Side-chain substitutions in a minibinder against a rotifer papain-family domain

A surface that mixes aliphatic side chains, aromatic rings and exposed backbone poses a chemical problem: a binder must cover the nonpolar parts while replacing the water stripped from the polar ones. The target here, a peptidase C1A papain C-terminal domain-containing protein from Rotaria sordida, offered such a surface to a 78-residue helical minibinder. All structures and binding outcomes below were predicted by computation, and none was measured.

Target sequence: MALSPQNLIDCSGKYGNMGCNGGFMDASFQYIKDNKGIDTEESYPYEAQDGKCRFKRANVGATDTGFVDLPKGNETALTIAIATVGPISSAMDASQTSFQFYSSGVYDEPKCTTNLDHTLVLVGYGTAKNGTKKQDYYIGKNSWGTDWGMDGYILMSRNKKDQCGIADLASYPLV

Starting binder: LVAWYRRRYGGELTPSERTHAELVALLPYQPPSAAMFEKSLAELGIARDDPDYQEVMRLARAGEYDAARRVVYARLRR

Structure prediction before any mutation:
Amino acid sequence: MALSPQNLIDCSGKYGNMGCNGGFMDASFQYIKDNKGIDTEESYPYEAQDGKCRFKRANVGATDTGFVDLPKGNETALTIAIATVGPISSAMDASQTSFQFYSSGVYDEPKCTTNLDHTLVLVGYGTAKNGTKKQDYYIGKNSWGTDWGMDGYILMSRNKKDQCGIADLASYPLV
Amino acid sequence: LVAWYRRRYGGELTPSERTHAELVALLPYQPPSAAMFEKSLAELGIARDDPDYQEVMRLARAGEYDAARRVVYARLRR
């Protein structure tokens, strides 16, 4: 069942989140732990604006018990976590035009920086081969709908010197 | 995300795996903005009097980001 981003928007400000202007996954996981739950999307629908906290315990869809931060910049640790834990929250520099209009292929943007401004969910990894050329990649899910990228997914360069800061702020919830 | 796991692995998620996937699917993210579209159109070299520029910006200012993006994709394929 889907969980409520609006619950985070309205209720997690004291954890450092900024309502509709964004937030941090670790702050969100900590709020959910301390609050002993987060409501379902159905019970607490998205409103695209800041509102009063309307959390109701009867509508809780999930909780967590904490989170784990991965070592900053360590792409090997990130790959291992994707393989052994499951989906990993990762922040990256999504400010480039090439990211905004990504459509297919392995995203390789030399202008990318480590100024983190966007979050992806990393769900896998692989290697693309074309003759003798190899391109390692992460498989990420973006939050901009299915018309973006490959049904909402992107192949991000992997093992290319932490491109876009992909390994700099990665974490996962403890369930 | 749950649907993606089913397609890739062909199986049901355990309750714990489903909860994990749903939690990581939450915020934060950087939402699109009309300013981002305008900056990107300039970087792509699409002039302000171009019909595609005008359509993209009309859609983006109305919050129709998926439609605006589709116009850009169609342009880039030409």
């Amino acid at each position: 069942m889907a969980l409520s981003p609006q619950n985070l928007i309205d209720c997690s400000g004291k954890y450092g989140n900024m309502g509709c202007n964004g937030g941090f996954m670790d702050a969100s996981f900590q709020y959910i732990k301390d609050n002993k739950g987060i409501d379902t999307e159905e019970s607490y629908p998205y409103e695209a604006q800041d509102g009063k906290c309307r959390f109701k315990r009867a509508n809780v869809g999930a909780t967590d018990t904490g989170f784990v931060d991965l070592p900053k910049g360590n792409e090997t640790a990130l790959t291992i976590a994707i393989a052994t834990v499951g989906p990993i929250s990762s922040a990256m520099d999504a400010s480039q035009t090439s990211f905004q209009f990504y459509s297919s292929g392995v995203y390789d943007e030399p202008k990318c920086t480590t100024n983190l401004d966007h979050t992806l969910v990393l769900v896998g990894y692989g290697t693309a081969k074309n003759g003798t050329k190899k391109q390692d990649y992460y498989i990420g899910k973006n939050s901009w709908g299915t018309d973006w990228g490959m049904d909402g997914y992107i192949l991000m360069s992997r093992n290319k010197k932490d491109q876009c800061g992909i390994a700099d702020l990665a974490s996962y919830p403890l369930v | 995300l749950v649907a993606w796991y089913r397609r890739r692995y062909g199986g049901e998620l355990t309750p714990s795996e489903r909860t994990h996937a749903e939690l990581v699917a939450l915020l934060p993210y950087q939402p699109p903005s009309a300013a981002m579209f305008e900056k990107s159109l300039a970087e792509l070299g699409i002039a302000r009097d171009d019909p595609d520029y005008q359509e993209v910006m009309r859609l983006a200012r109305a919050g129709e980001y998926d439609a605006a993006r589709r116009v850009v994709y169609a342009r880039l394929r030409r």

Initially, the binder's second helix lay against target Leu3, Pro87 and Pro173, while its third and fifth helices met around target Phe101. Each design was made from, and compared with, the best one so far, called the template.

Changing binder proline 28 to asparagine gave a design that scored above the starting one. In the loop after the second helix, proline had packed on target Gly23, Phe24 and Met25. Asparagine instead lay against target Val121 and Ser143 and hydrogen-bonded to Lys141, including its backbone. An amide offers polar partners that a proline ring cannot, which probably helped. This design became the template.

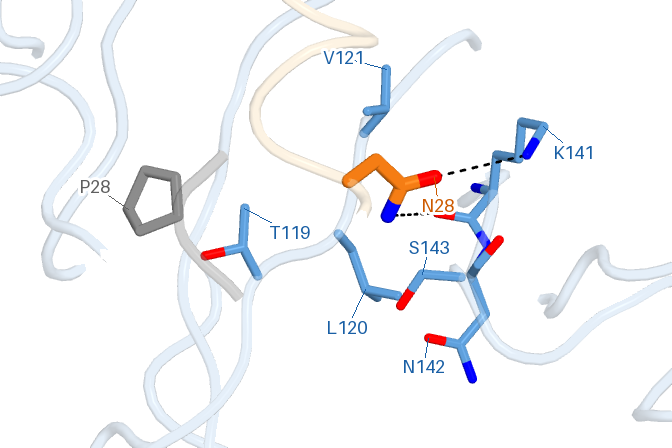
Binder proline 28 to asparagine near target Val121, Lys141 and Ser143, with the old binder overlaid on the new pose, the old side chain gray, the new one orange and target residues blue. The close-ups each come from a single predicted structure, whose polar contacts are dashed; some don't hold up in repeat predictions, and the text doesn't count them.

The next design combined leucine 23 to phenylalanine with phenylalanine 37 to leucine, and scored below the template. In the second helix, Leu23 had touched target Leu3 and Pro173; the ring also reached Phe29, Ile32, Ile38 and the Ala62 to Asp64 loop. In the third helix, Leu37 still met target Phe101. Broader contact thus brought no net benefit, though neither substitution could be blamed individually.

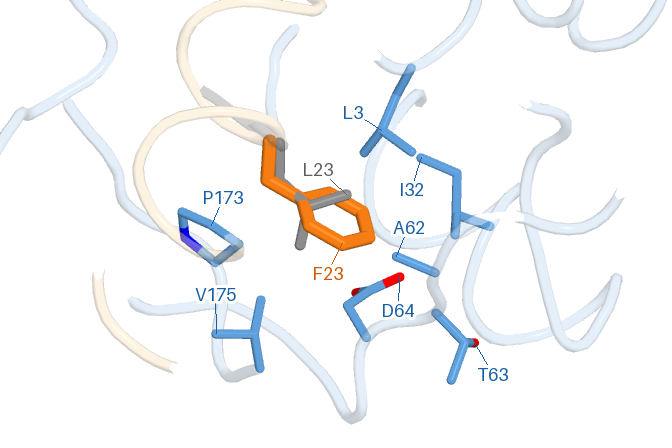
Binder leucine 23 to phenylalanine among target Leu3, Ile32, Ala62 and Pro173.

With histidine 20 changed to proline, the score fell far below the template's. Binder His20 had hydrogen-bonded to the backbone of target Pro87 and packed on Pro87, Tyr172 and Pro173. The variant could not be placed reliably on the target. Proline cannot donate that bond and may also have distorted the second helix.

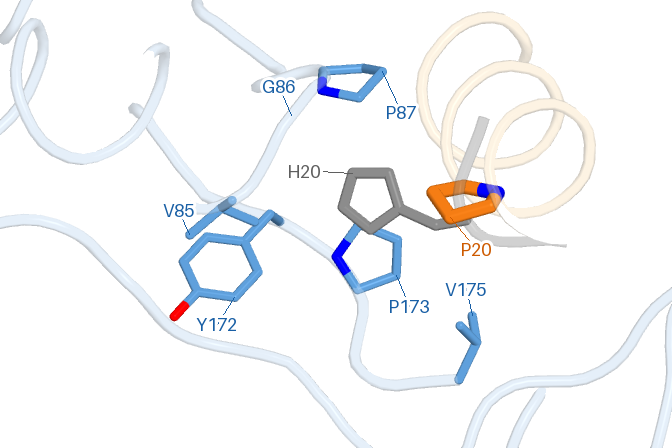
Binder histidine 20 to proline beside target Pro87, Tyr172 and Pro173.

Threonine 19 to glutamine, together with tyrosine 29 to tryptophan, scored above the template. In the second helix, glutamine kept threonine's contact with target Val175, reached Ala62 and hydrogen-bonded to the Thr63 backbone. In the loop, tryptophan gave up tyrosine's bond to the target Gly19 backbone but extended its packing from Pro5 and Ile9 to Cys20 and Tyr46. Either could have supplied the gain, and both entered the template.

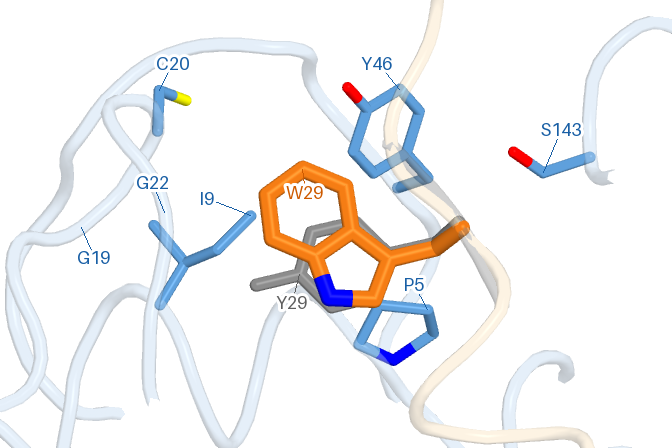
Binder tyrosine 29 to tryptophan near target Pro5, Ile9, Cys20 and Tyr46.

A design carrying histidine 20 to isoleucine and phenylalanine 37 to histidine scored far below the template. Binder Ile20 packed on target Pro87, Pro173 and Val175, without the backbone hydrogen bond or the Tyr172 contact. Binder His37 left target Phe101 and only grazed Gln100. Both the missing bond and the lost nonpolar packing were plausible causes.

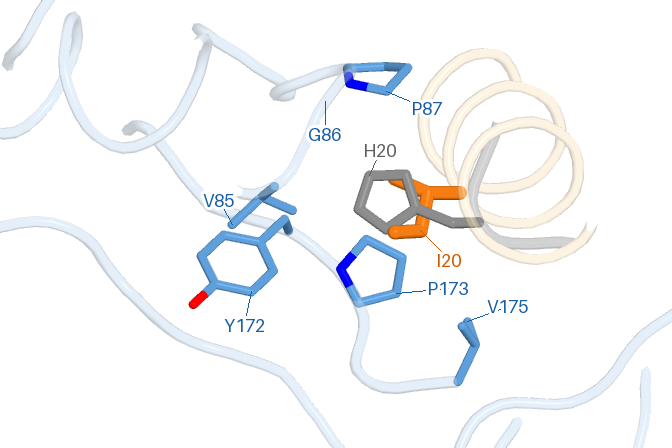
Binder histidine 20 to isoleucine beside target Pro87, Tyr172, Pro173 and Val175.

Substituting binder glutamine 19 to leucine put the score far below that of the template. Leucine still touched target Ala62, but lost Val175 and the bond to the Thr63 backbone, while binder Asn28 and Trp29 changed partners. The position appeared to suit a side chain able to hydrogen-bond better than a purely nonpolar one.

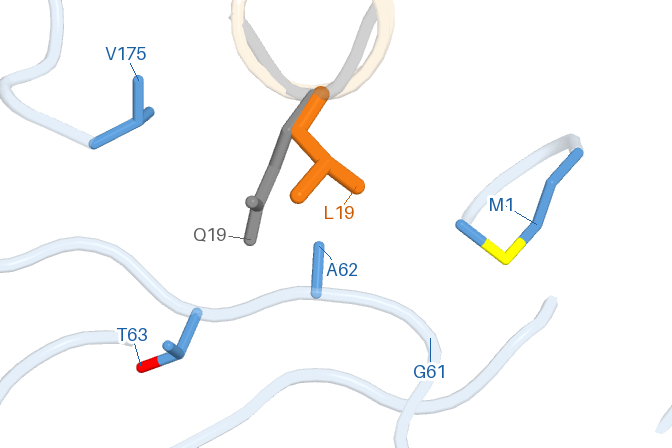
Binder glutamine 19 to leucine near target Ala62, Thr63 and Val175.

Binder tryptophan 29 to glycine scored below the template. Packing on target Pro5, Ile9, Cys20 and Tyr46 disappeared, and the glycine backbone bonded to target Thr119, which had been the partner of binder Asn28. This rearrangement apparently could not make up for the surface the indole had covered.

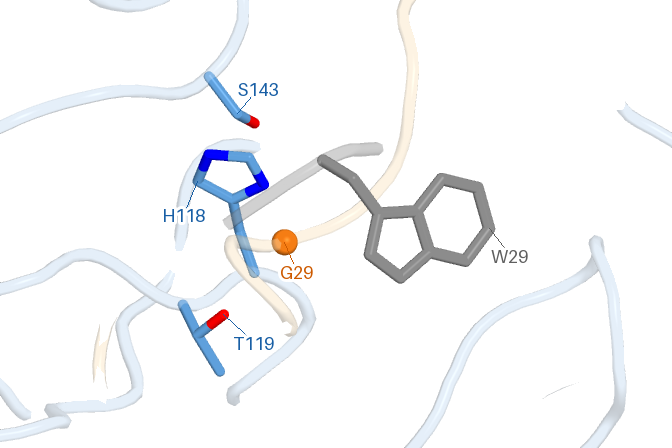
Binder tryptophan 29 to glycine near target His118, Thr119 and Ser143, with the old binder overlaid on the new pose.

When binder leucine 26 was changed to phenylalanine, the design scored far below the template. The ring met the same target residues as leucine: Leu3, Ser4, Pro5, Leu8 and Ile38. However, binder Glu22 and Leu23 both lost their packing on target Leu3, suggesting that the extra bulk disturbed the seating of the second helix.

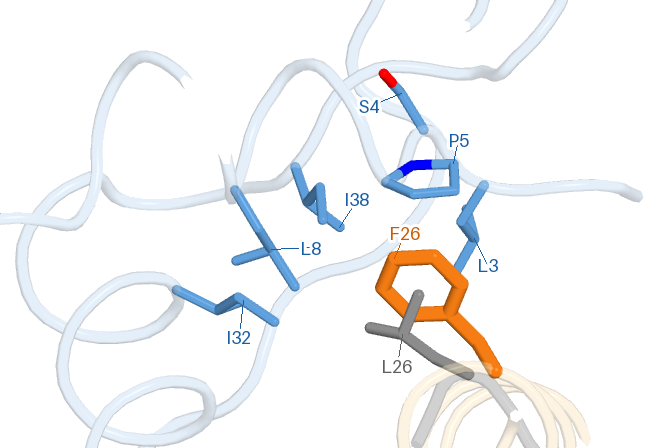
Binder leucine 26 to phenylalanine against target Leu3, Pro5, Leu8 and Ile38.

The design with leucine 23 changed to glycine scored far below the template. Binder Leu23 had rested on target Leu3, Ala62 and Pro173, and without it no dependable binding arrangement emerged. Glycine would leave this largely nonpolar pocket empty and make the helix less stable.

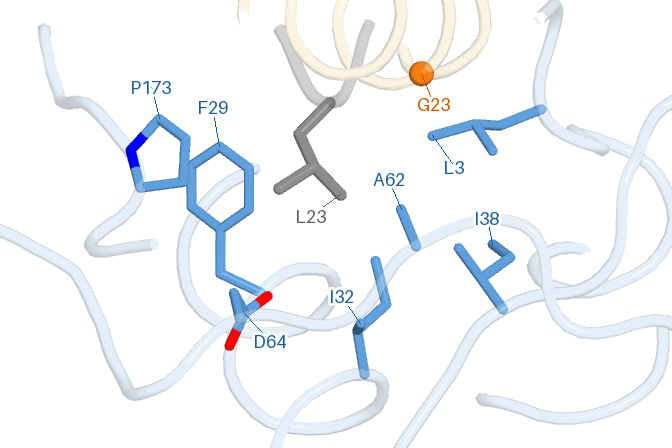
Binder leucine 23 to glycine, overlaid on the template's pose near target Leu3, Ala62 and Pro173.

Pairing leucine 23 to asparagine with valine 72 to histidine produced a score far below the template's. The binder's position again became uncertain. Asparagine would put an amide into the same pocket, and histidine would replace a fifth-helix valine that had packed on target Phe101. Burying either polar group could have been costly, and their effects were not separated.

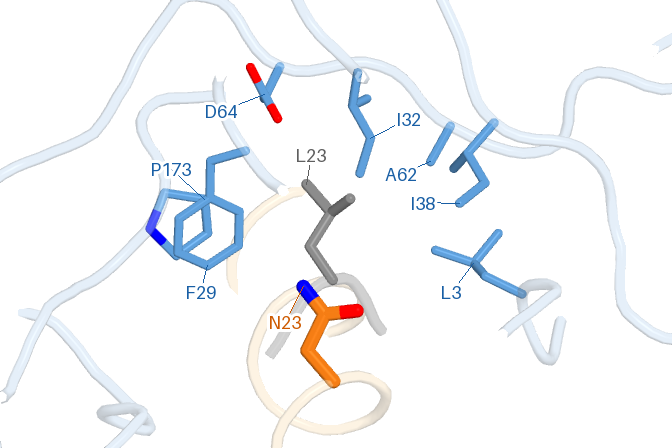
Binder leucine 23 to asparagine, overlaid on the template's pose near target Leu3, Ile32 and Pro173.

Binder serine 40 to threonine scored far below the template. Both residues packed on target Thr97 and Phe101 from the third helix, but only serine hydrogen-bonded to Thr97. Binder Leu44 also lost target Phe101, and binder Arg69 lost its bond to the target Gln100 backbone. The added methyl group may have crowded this junction and misaligned the hydroxyl.

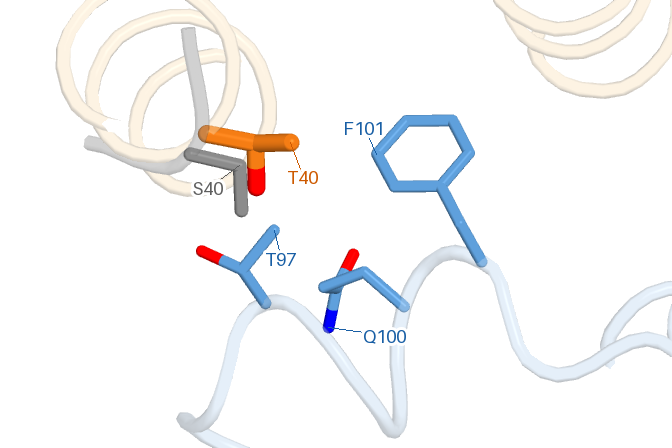
Binder serine 40 to threonine beside target Thr97, Gln100 and Phe101.

After binder phenylalanine 37 was changed to methionine, the design scored about level with the template, which was retained. Methionine kept the contact with target Phe101 and dropped that with Gln100. A flexible nonpolar chain therefore seemed an adequate replacement for the ring.

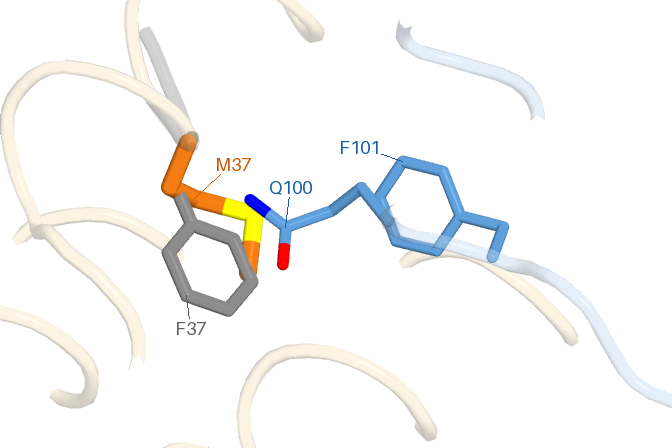
Binder phenylalanine 37 to methionine beside target Gln100 and Phe101.

Changing binder asparagine 28 to leucine sent the score far below the template's. In this template, asparagine hydrogen-bonded to the target Thr119 backbone and packed on Val121 and Ser143. Leucine, similar in size, held no lasting contact with the target. As in the comparison with proline, the amide appeared to anchor the loop.

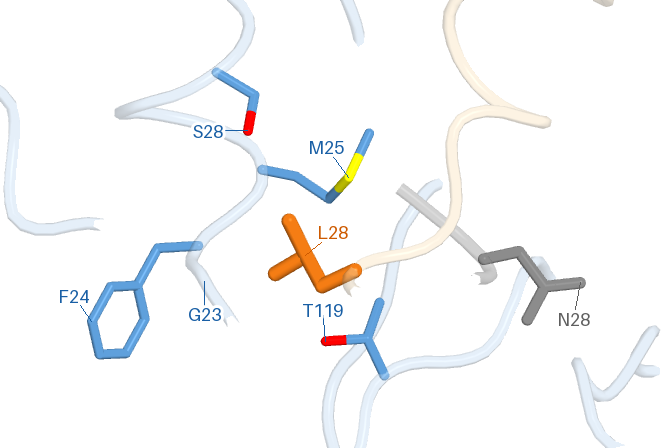
Binder asparagine 28 to leucine near target Phe24, Met25 and Thr119, with the old binder overlaid on the new pose.

Binder arginine 69 to phenylalanine scored above the template. In the fifth helix, arginine had bonded to the target Gln100 backbone and packed on Phe101, Trp144 and Trp148. Phenylalanine lost the bond but kept these aromatic neighbors, and binder Leu41 gained contact with target Phe101. A neutral ring was probably easier to bury here than a charge. The substitution joined the template.

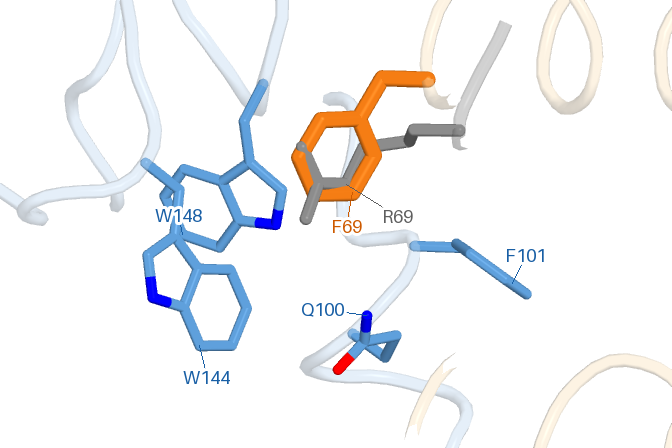
Binder arginine 69 to phenylalanine among target Gln100, Phe101, Trp144 and Trp148.

With valine 72 changed to tryptophan, the design scored far below the template. Binder Val72 had packed on target Phe101, whereas in the variant the binder shifted and the indole lay on target Lys14 and Tyr15. Tryptophan was probably too large for the space beside Phe101.

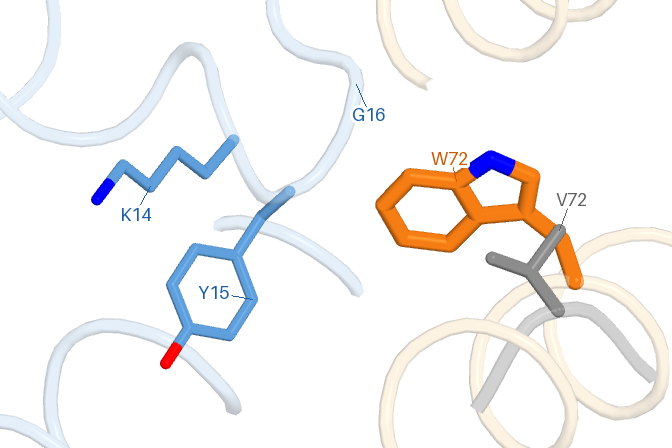
Binder valine 72 to tryptophan near target Lys14, Tyr15 and Gly16, with the old binder overlaid on the new pose.

Binder leucine 44 to serine gave a score far below the template's. Leucine had covered target Thr97 and Phe101 from the third helix, but serine found no persistent partner. The binder moved, and its Asn28 lost the bond to target Thr119. Removing nonpolar cover from Phe101 seemed to unsettle even distant contacts.

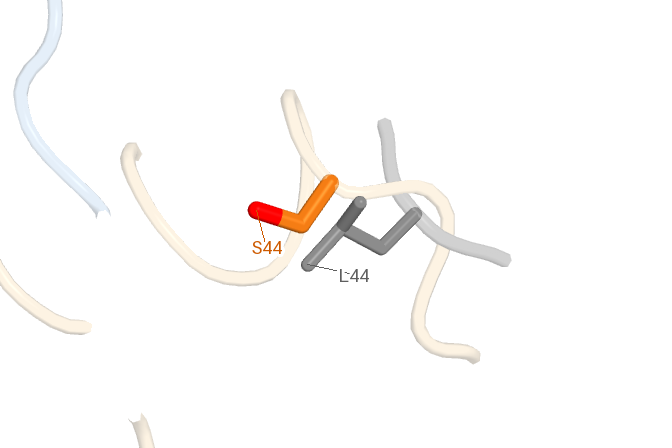
Binder leucine 44 to serine, with the old binder overlaid on the new pose and no target residue near enough to draw.

The best design carried threonine 19 to glutamine, proline 28 to asparagine, tyrosine 29 to tryptophan and arginine 69 to phenylalanine. It scored far above the starting binder, and its interface was predicted with confidence.

Final binder: LVAWYRRRYGGELTPSERQHAELVALLNWQPPSAAMFEKSLAELGIARDDPDYQEVMRLARAGEYDAAFRVVYARLRR

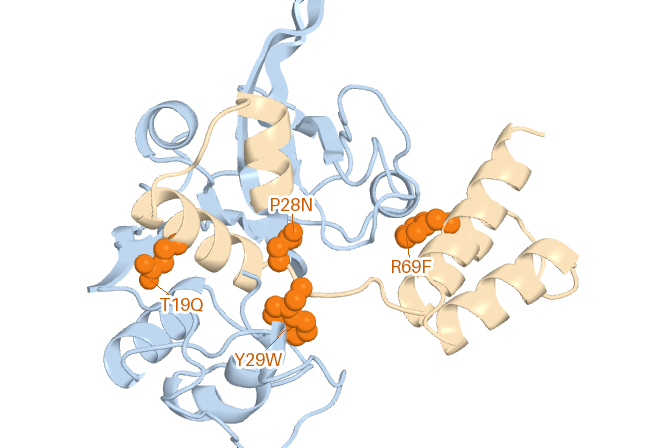
The final complex, with the target pale blue, the binder pale orange and the side chains that differ from the start shown as orange spheres.

The predictions favored a binder with closely fitted nonpolar side chains in two regions. Near target Leu3, they favored leucine at binder positions 23 and 26, with a large aromatic at 29 covering target Pro5 and Ile9. Around target Phe101, they favored phenylalanine at binder position 69, leucine at 44, a compact valine at 72, and phenylalanine or methionine at 37.

The preferred polar binder residues each had a hydrogen-bond partner on the target: Gln19, His20 and Asn28 reached the backbone at Thr63, Pro87 and Thr119, respectively, and the small Ser40 reached Thr97. The changes to avoid, by these predictions, were nonpolar replacements at binder positions 19, 20 and 28, added bulk at 26, 40 and 72, and loss of the nonpolar side chain at 23, 29 or 44.